# Reading a nanobody interface on a Tox-URI2 domain-containing protein

The surface the binder covers combines a strand near the start of the target's chain with short helical stretches and loops rich in arginine and lysine. The target is a Tox-URI2 domain-containing protein, possibly just one domain of it, and the binder is a nanobody. All structures and outcomes here are computed predictions, not measurements.

Target sequence: MLRQRSKIRVSLDDKPAEGYSLRDSETGEVQKYGETTRGERRFGTQKRYSKKYMKENKVDYQKEATGTKKEMHEWQHQKIREYKKVNGRRPPKNKNDY

Starting nanobody: QVQLQESGGGLVQAGGSLRLSCAASRSIDIFNEINWYRQPPGMQRELVATIERDGDTDYADSVKGRFTISRDRARNTVYLQMNSLKPEDTGVYYCNALEIDYSRRYLDLYWGQGTQVTVSS

Modelled complex:
Amino acid sequence: MLRQRSKIRVSLDDKPAEGYSLRDSETGEVQKYGETTRGERRFGTQKRYSKKYMKENKVDYQKEATGTKKEMHEWQHQKIREYKKVNGRRPPKNKNDY
Amino acid sequence: QVQLQESGGGLVQAGGSLRLSCAASRSIDIFNEINWYRQPPGMQRELVATIERDGDTDYADSVKGRFTISRDRARNTVYLQMNSLKPEDTGVYYCNALEIDYSRRYLDLYWGQGTQVTVSS
Repeated sequence: MLRQRSKIRVSLDDKPAEGYSLRDSETGEVQKYGETTRGERRFGTQKRYSKKYMKENKVDYQKEATGTKKEMHEWQHQKIREYKKVNGRRPPKNKNDY
Repeated sequence: QVQLQESGGGLVQAGGSLRLSCAASRSIDIFNEINWYRQPPGMQRELVATIERDGDTDYADSVKGRFTISRDRARNTVYLQMNSLKPEDTGVYYCNALEIDYSRRYLDLYWGQGTQVTVSS
């Protein structure tokens, strides 16, 4: 008998996720809207961006929504489109509307 | 196929040290994160330490300053150095790894079999 595997596979569409913004550390202005399955975790610290990345880019991470991966993807697109309507452009660090 | 195997557990007196190892059958660079959990007697499994692919680490408050997670990519092994051990650290320690496949829209969680750590007063 082959050794039993200790693996669990989960669909990303059903995986819990969060929606977030990256905001300029000085002004608080939105630099990016995103979604991730690596948001705030059991230690209360988000894992999507390293401390190095956030320091070098002068941004702070802010959790704004929770849901499934699919819901947060849709949330992200809605937030980018809303930002464009008000500001005439995408957030500086968002490469597209999706 | 990915297999994780823990080793290094044992009986130690309070104040002592142990180093746990988690050997992977594949390159550990494929994992988005690798974790140590522990399950104290009669309690639920709890997260102890995390190391991410980029090397960033984090710890449960109860072990900060005493435990250090590290890795040796050449040996496909992750370590948990446990110092200043307390009876409260007694439990089965599990290695866990997470691999995300964005293109196929799933993630895989891999678990080791566990290694017993017993800290006597």

Numbering runs sequentially along each chain, without an antibody scheme. Every swap is in the binder, and each variant is built on and compared with the best design so far.

## 1. Tyr59→Gly/Tyr106→Ile

The starting design has no reliable pose, so these tyrosines, in CDR2 and CDR3 respectively, have no known partners. Does swapping both leave predicted affinity intact?

Result: It actually rises, and both swaps are carried forward. Ile106 rests against target Arg9, while Gly59 only grazes target Phe43. Isoleucine may suit the hydrocarbon stem of the arginine, but neither swap can be credited alone.

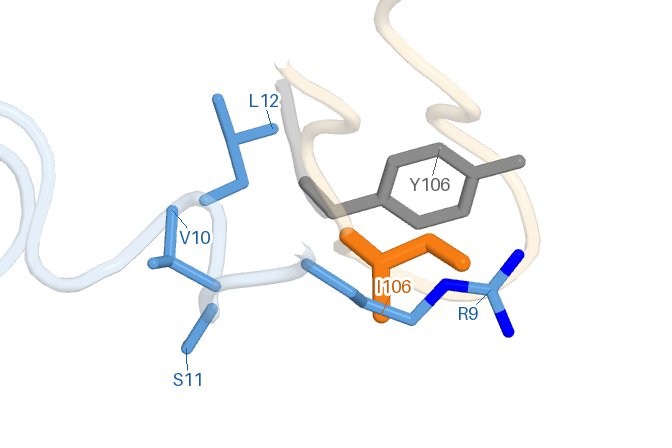
Tyr106→Ile near target Arg9, Val10, Ser11 and Leu12, with the old side chain gray, the new one orange and target residues blue. The close-ups each come from a single predicted structure, whose polar contacts are dashed; the discussion ignores those that don't recur across predictions.

## 2. Asp108→His

CDR3's Asp108 forms salt bridges with target Lys7 and Arg9. Is the histidine variant predicted to bind more strongly?

Result: No, it appears to bind more weakly, and its pose is uncertain. Largely uncharged, histidine probably cannot replace an acid between two basic side chains.

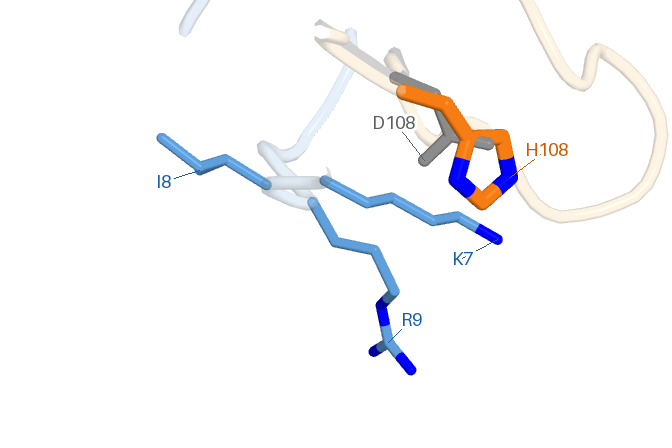
Asp108→His beside target Lys7, Ile8 and Arg9.

## 3. Arg105→Ser/Tyr110→Asp

In CDR3, Arg105 makes a backbone hydrogen bond with target Leu12 and a salt bridge with target Asp13. Tyr110 lies against target Lys7. Do these swaps tend to improve or spoil predicted binding?

Result: They tend to spoil it, leaving no dependable pose. Removing the positive charge, the aromatic ring or both could be responsible.

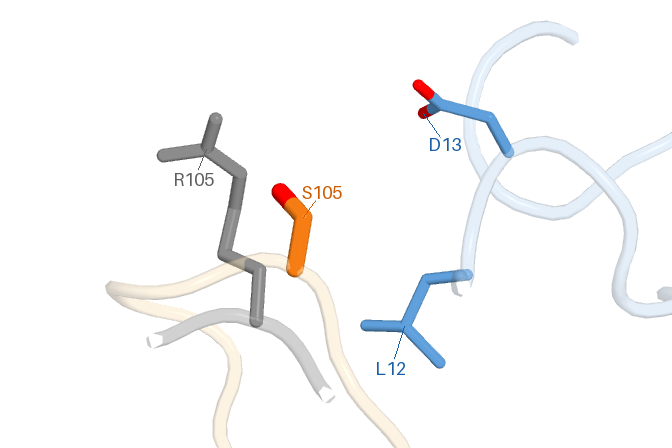
Arg105→Ser near target Leu12 and Asp13.

## 4. Asp58→Phe/Ile100→Val

CDR2's Asp58 sits against target Phe43 and Lys47, and CDR3's Ile100 against target Leu12. Does this pair of swaps sacrifice predicted binding strength?

Result: Yes, and the binder cannot be placed reliably. Phenylalanine may crowd its site, or the shorter valine may cover Leu12 less well.

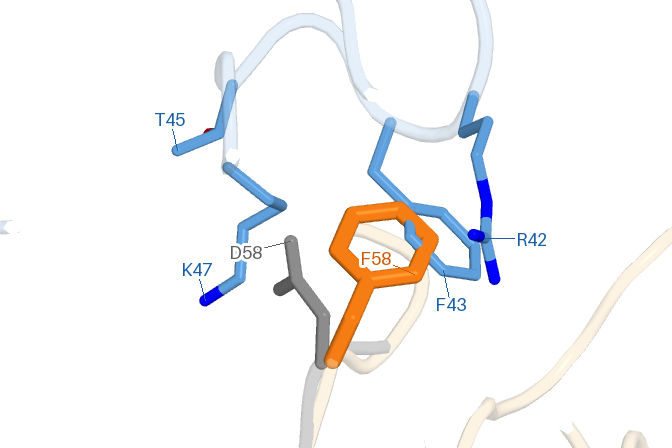
Asp58→Phe, laid onto the earlier design's pose, near target Arg42, Phe43, Thr45 and Lys47.

## 5. Leu98→Ile

Leu98, in CDR3, only brushes target Lys15. Does isoleucine leave predicted affinity intact?

Result: No, it drops, and the pose becomes uncertain. So faint a contact does not explain this; branching nearer the backbone might disturb the loop's shape.

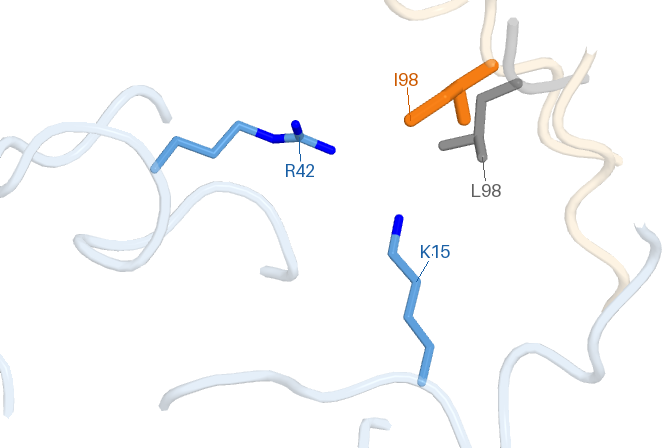
Leu98→Ile near target Lys15 and Arg42.

## 6. Leu107→Pro

CDR3's Leu107 hydrogen-bonds backbone to backbone with target Val10, and its side chain meets target Val10, Leu12 and Lys15. Is the proline variant predicted to bind more strongly?

Result: No, it appears far weaker, with no trustworthy pose. Proline lacks a backbone NH and restricts the chain, which probably disrupts pairing with the target's strand.

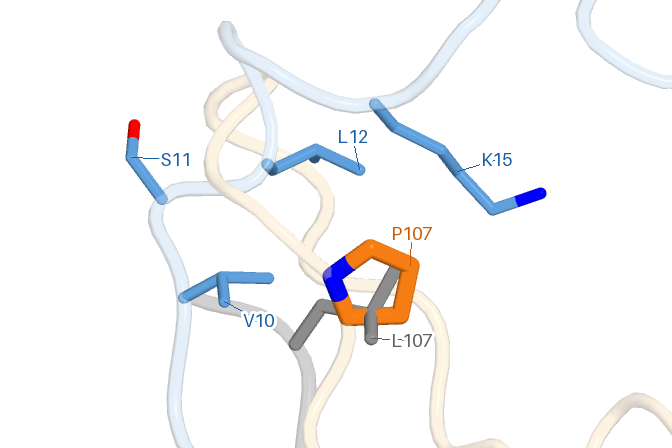
Leu107→Pro, laid onto the earlier design's pose, near target Val10, Ser11, Leu12 and Lys15.

## 7. Glu52→Trp

Glu52, in CDR2, forms a salt bridge with target Arg38. Does tryptophan tend to improve or spoil predicted binding?

Result: It improves it greatly, and the swap is kept. Trp52 lies against target Arg38 and Lys47, while binder Glu33 gains a salt bridge with target Lys15. A broad ring can cover long basic side chains and attract their charges, apparently outweighing the lost ion pair.

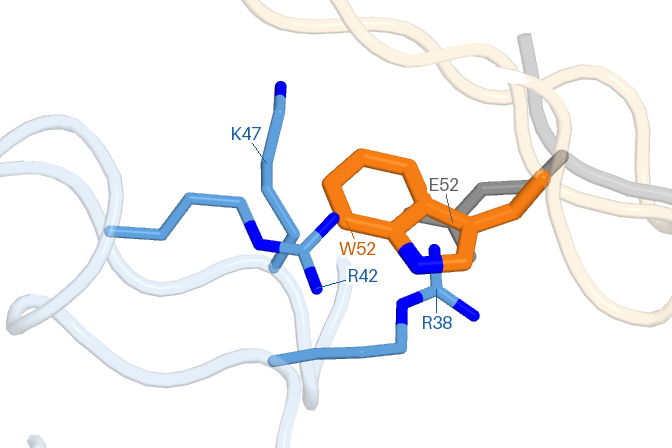
Glu52→Trp among target Arg38, Arg42 and Lys47.

## 8. Gly59→Ser

CDR2's Gly59 hardly reaches target Phe43. Does serine sacrifice predicted binding strength?

Result: No, strength is about the same, and the best design so far keeps glycine. Ser59 is just as peripheral, which probably explains the tolerance. New contacts of binder Trp52 with target Arg42 and binder Asp108 with target Arg9 bring no clear benefit.

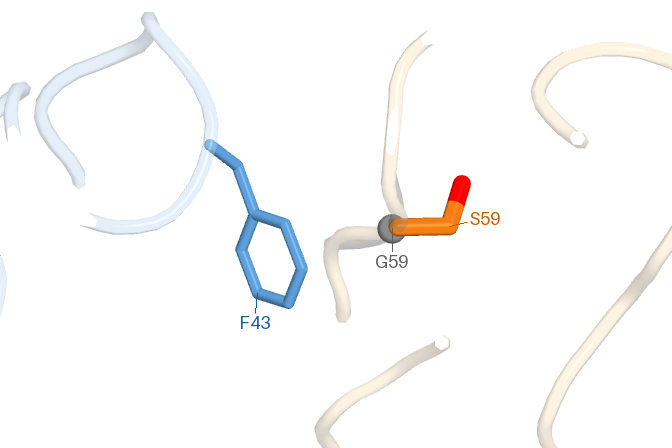
Gly59→Ser near target Phe43.

## 9. Trp52→Glu/Leu109→Ile

Trp52 covers target Arg38 and Lys47. CDR3's Leu109 touches target Ile8 and hydrogen-bonds with it backbone to backbone. Do these swaps leave predicted affinity intact?

Result: No, it falls. Glu52 restores the Arg38 salt bridge but misses Lys47, and Ile109 keeps the backbone bond but loses the packing. Variant 7 suggests that removing tryptophan contributes; the effect of Ile109 alone is unknown.

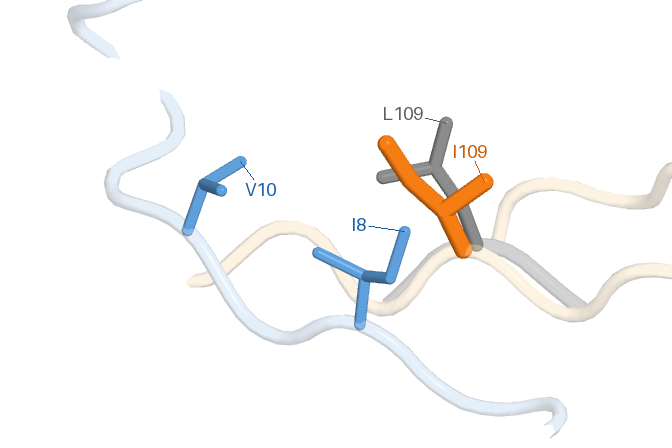
Leu109→Ile beside target Ile8 and Val10.

## 10. Glu33→Gln

CDR1's Glu33 forms salt bridges with both Lys15 and Arg42 of the target. Is the glutamine variant predicted to bind more strongly?

Result: No, it appears much weaker, and no clear pose emerges. Glutamine has nearly the same shape, so the negative charge is probably what matters.

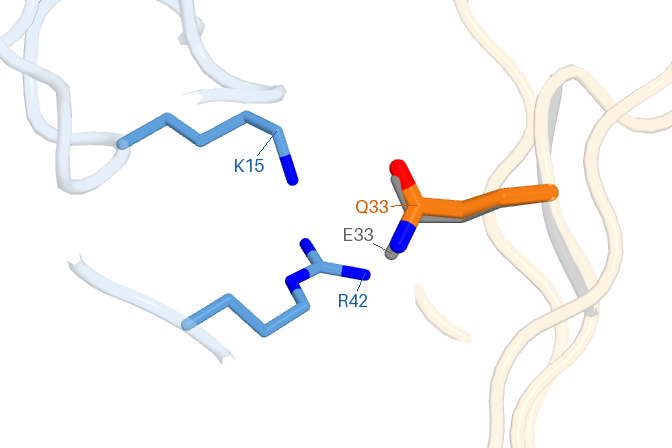
Glu33→Gln, laid onto the earlier design's pose, near target Lys15 and Arg42.

## 11. Leu109→Pro

Leu109 meets target Ile8 through both backbone and side chain. Does proline tend to improve or spoil predicted binding?

Result: It spoils it severely, leaving the pose unresolved. As at position 107, proline probably interrupts the pairing between strands.

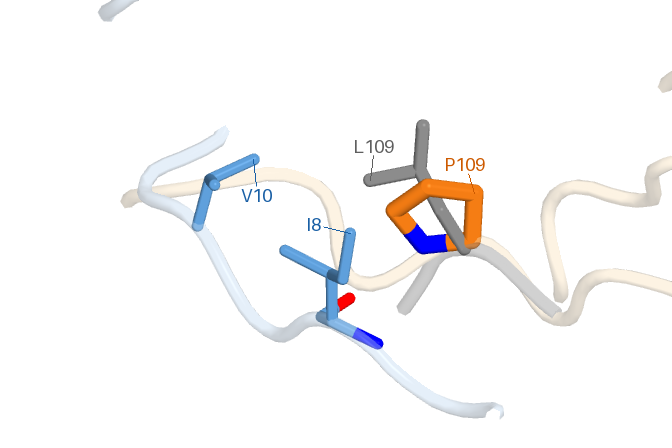
Leu109→Pro, laid onto the earlier design's pose, near target Ile8 and Val10.

## 12. Thr50→Ile

CDR2's Thr50 hydrogen-bonds to target Arg42 and touches target Phe43. Does isoleucine sacrifice predicted binding strength?

Result: Yes, a great deal. Ile50 still meets Phe43 but has no hydroxyl for Arg42, which also loses its hydrogen bond with binder Asn35 and its contact with binder Leu47. Threonine seems to support a whole network around this arginine.

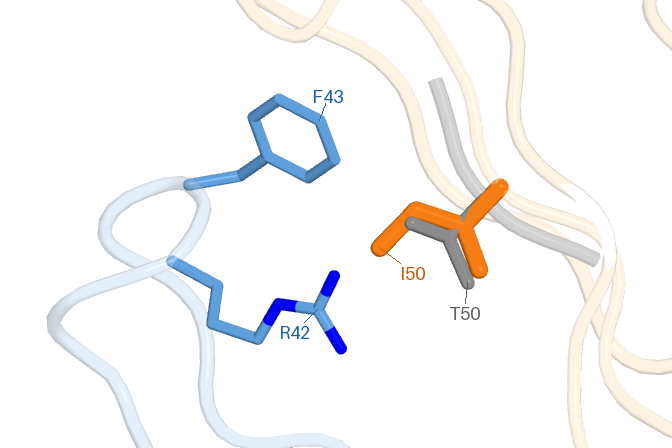
Thr50→Ile beside target Arg42 and Phe43.

## 13. Ile106→Val/Leu107→Arg

Ile106 rests on target Arg9, and Leu107 lies against target Val10 and Lys15, bonded to the Val10 backbone. Do these swaps leave predicted affinity intact?

Result: No, it drops sharply, with no reliable pose. Arginine would bring positive charge near Lys15, and valine offers less surface, but their effects cannot be separated.

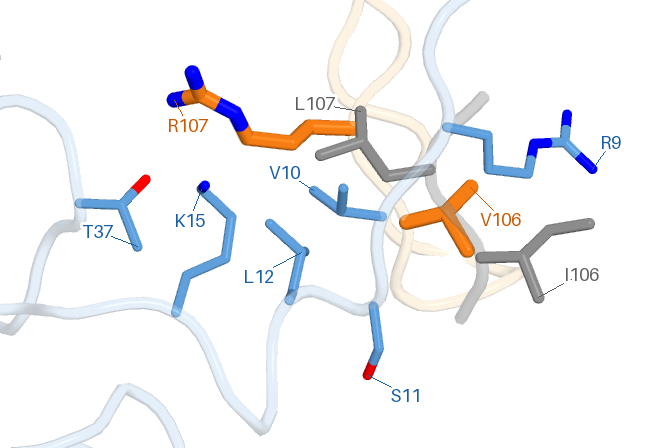
Ile106→Val/Leu107→Arg near target Arg9, Val10, Leu12 and Lys15.

## 14. Leu107→Trp

Leu107 again starts against target Val10 and Lys15, with its backbone bond to Val10. Is the tryptophan variant predicted to bind more strongly?

Result: No, it appears far weaker. Trp107 retains those contacts, reaches target Leu12 and hydrogen-bonds to the backbone of target Ser11, yet binder Leu109 loses its packing against target Ile8. The contacts alone hardly explain so large a drop; the bulky ring may strain the neighbouring fit.

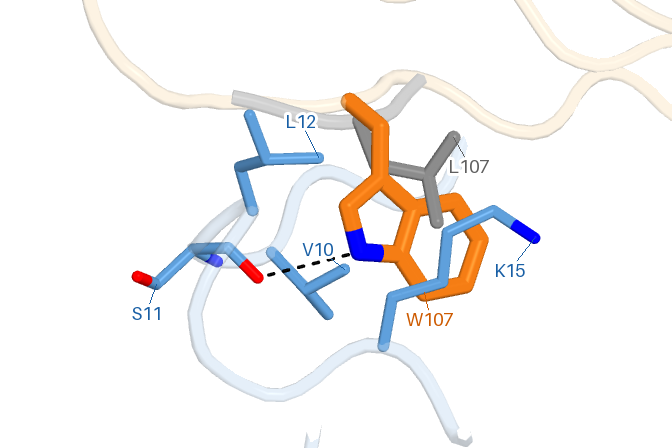
Leu107→Trp near target Val10, Ser11, Leu12 and Lys15.

## 15. Trp52→Gln

Trp52 spans target Arg38 and Lys47. Does glutamine tend to improve or spoil predicted binding?

Result: It spoils it badly. Gln52 touches only Arg38. Binder Glu33 loses its bridge to target Lys15, and binder Asn35 and Leu47 lose their contacts with target Arg42. Like glutamate, glutamine probably lacks the breadth to fill this site.

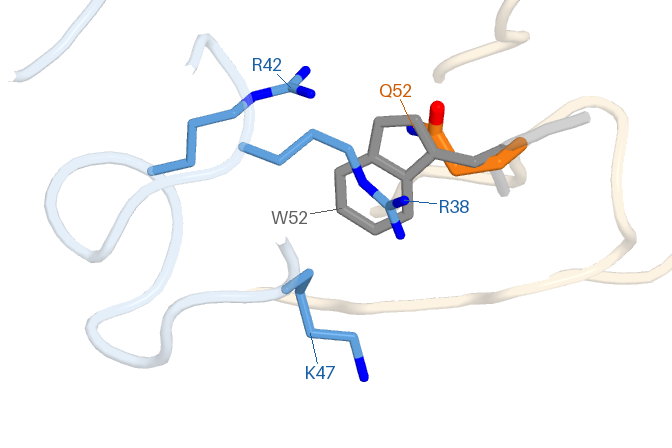
Trp52→Gln among target Arg38, Arg42 and Lys47.

## 16. Asp56→Trp

CDR2's Asp56 forms salt bridges with target Arg38 and Lys47. Does tryptophan sacrifice predicted binding strength?

Result: No, strength improves, and the swap is kept. Trp56 lies across target Lys47, Tyr49 and Ser50. Binder Asp58 gains a hydrogen bond to target Thr45, while binder Thr57 loses its backbone hydrogen bond to Lys47. Wider coverage of the loop seems to repay the lost polar contacts.

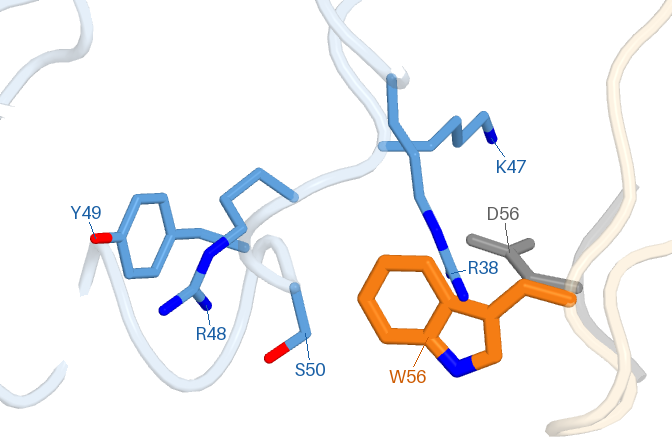
Asp56→Trp near target Arg38, Lys47, Tyr49 and Ser50.

## The final design and what the target wants

Variant 16 is the best overall, carrying Glu52→Trp/Asp56→Trp/Tyr59→Gly/Tyr106→Ile. Its interface is modelled with confidence, and it is predicted to bind far better than the start.

Final nanobody: QVQLQESGGGLVQAGGSLRLSCAASRSIDIFNEINWYRQPPGMQRELVATIWRDGWTDGADSVKGRFTISRDRARNTVYLQMNSLKPEDTGVYYCNALEIDYSRRILDLYWGQGTQVTVSS

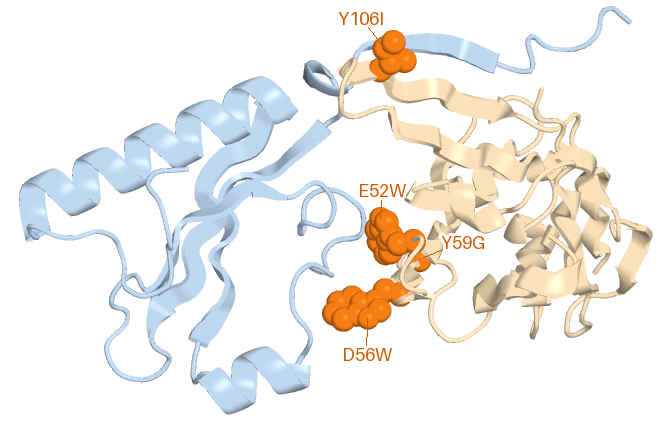
The final complex, with the target pale blue, the binder pale orange and side chains that differ from the start as orange spheres.

The predictions favor a binder that grips two regions. Along the target's strand, binder Arg105, Leu107, Leu109 and Trp111 pair backbones with target Leu12, Val10, Ile8 and Ser6, respectively. Leucine suits binder positions 107 and 109, and an acid suits 108, facing target Lys7 and Arg9. Binder Ile100, Arg105, Ile106 and Tyr110 also make side-chain contacts, though their swaps were never isolated.

At the target's loops, the predictions favor glutamate at binder position 33, between target Lys15 and Arg42, and threonine's hydroxyl at 50, also serving Arg42. Tryptophans at binder positions 52 and 56, flanking target Lys47, do better than acids despite the positive surface. Position 59 accepts glycine or serine.

They disfavor proline in the paired strand, a bulky ring at 107, isoleucine at 50 or 98, smaller polar side chains at 52, and loss of the negative charge at 33 or 108.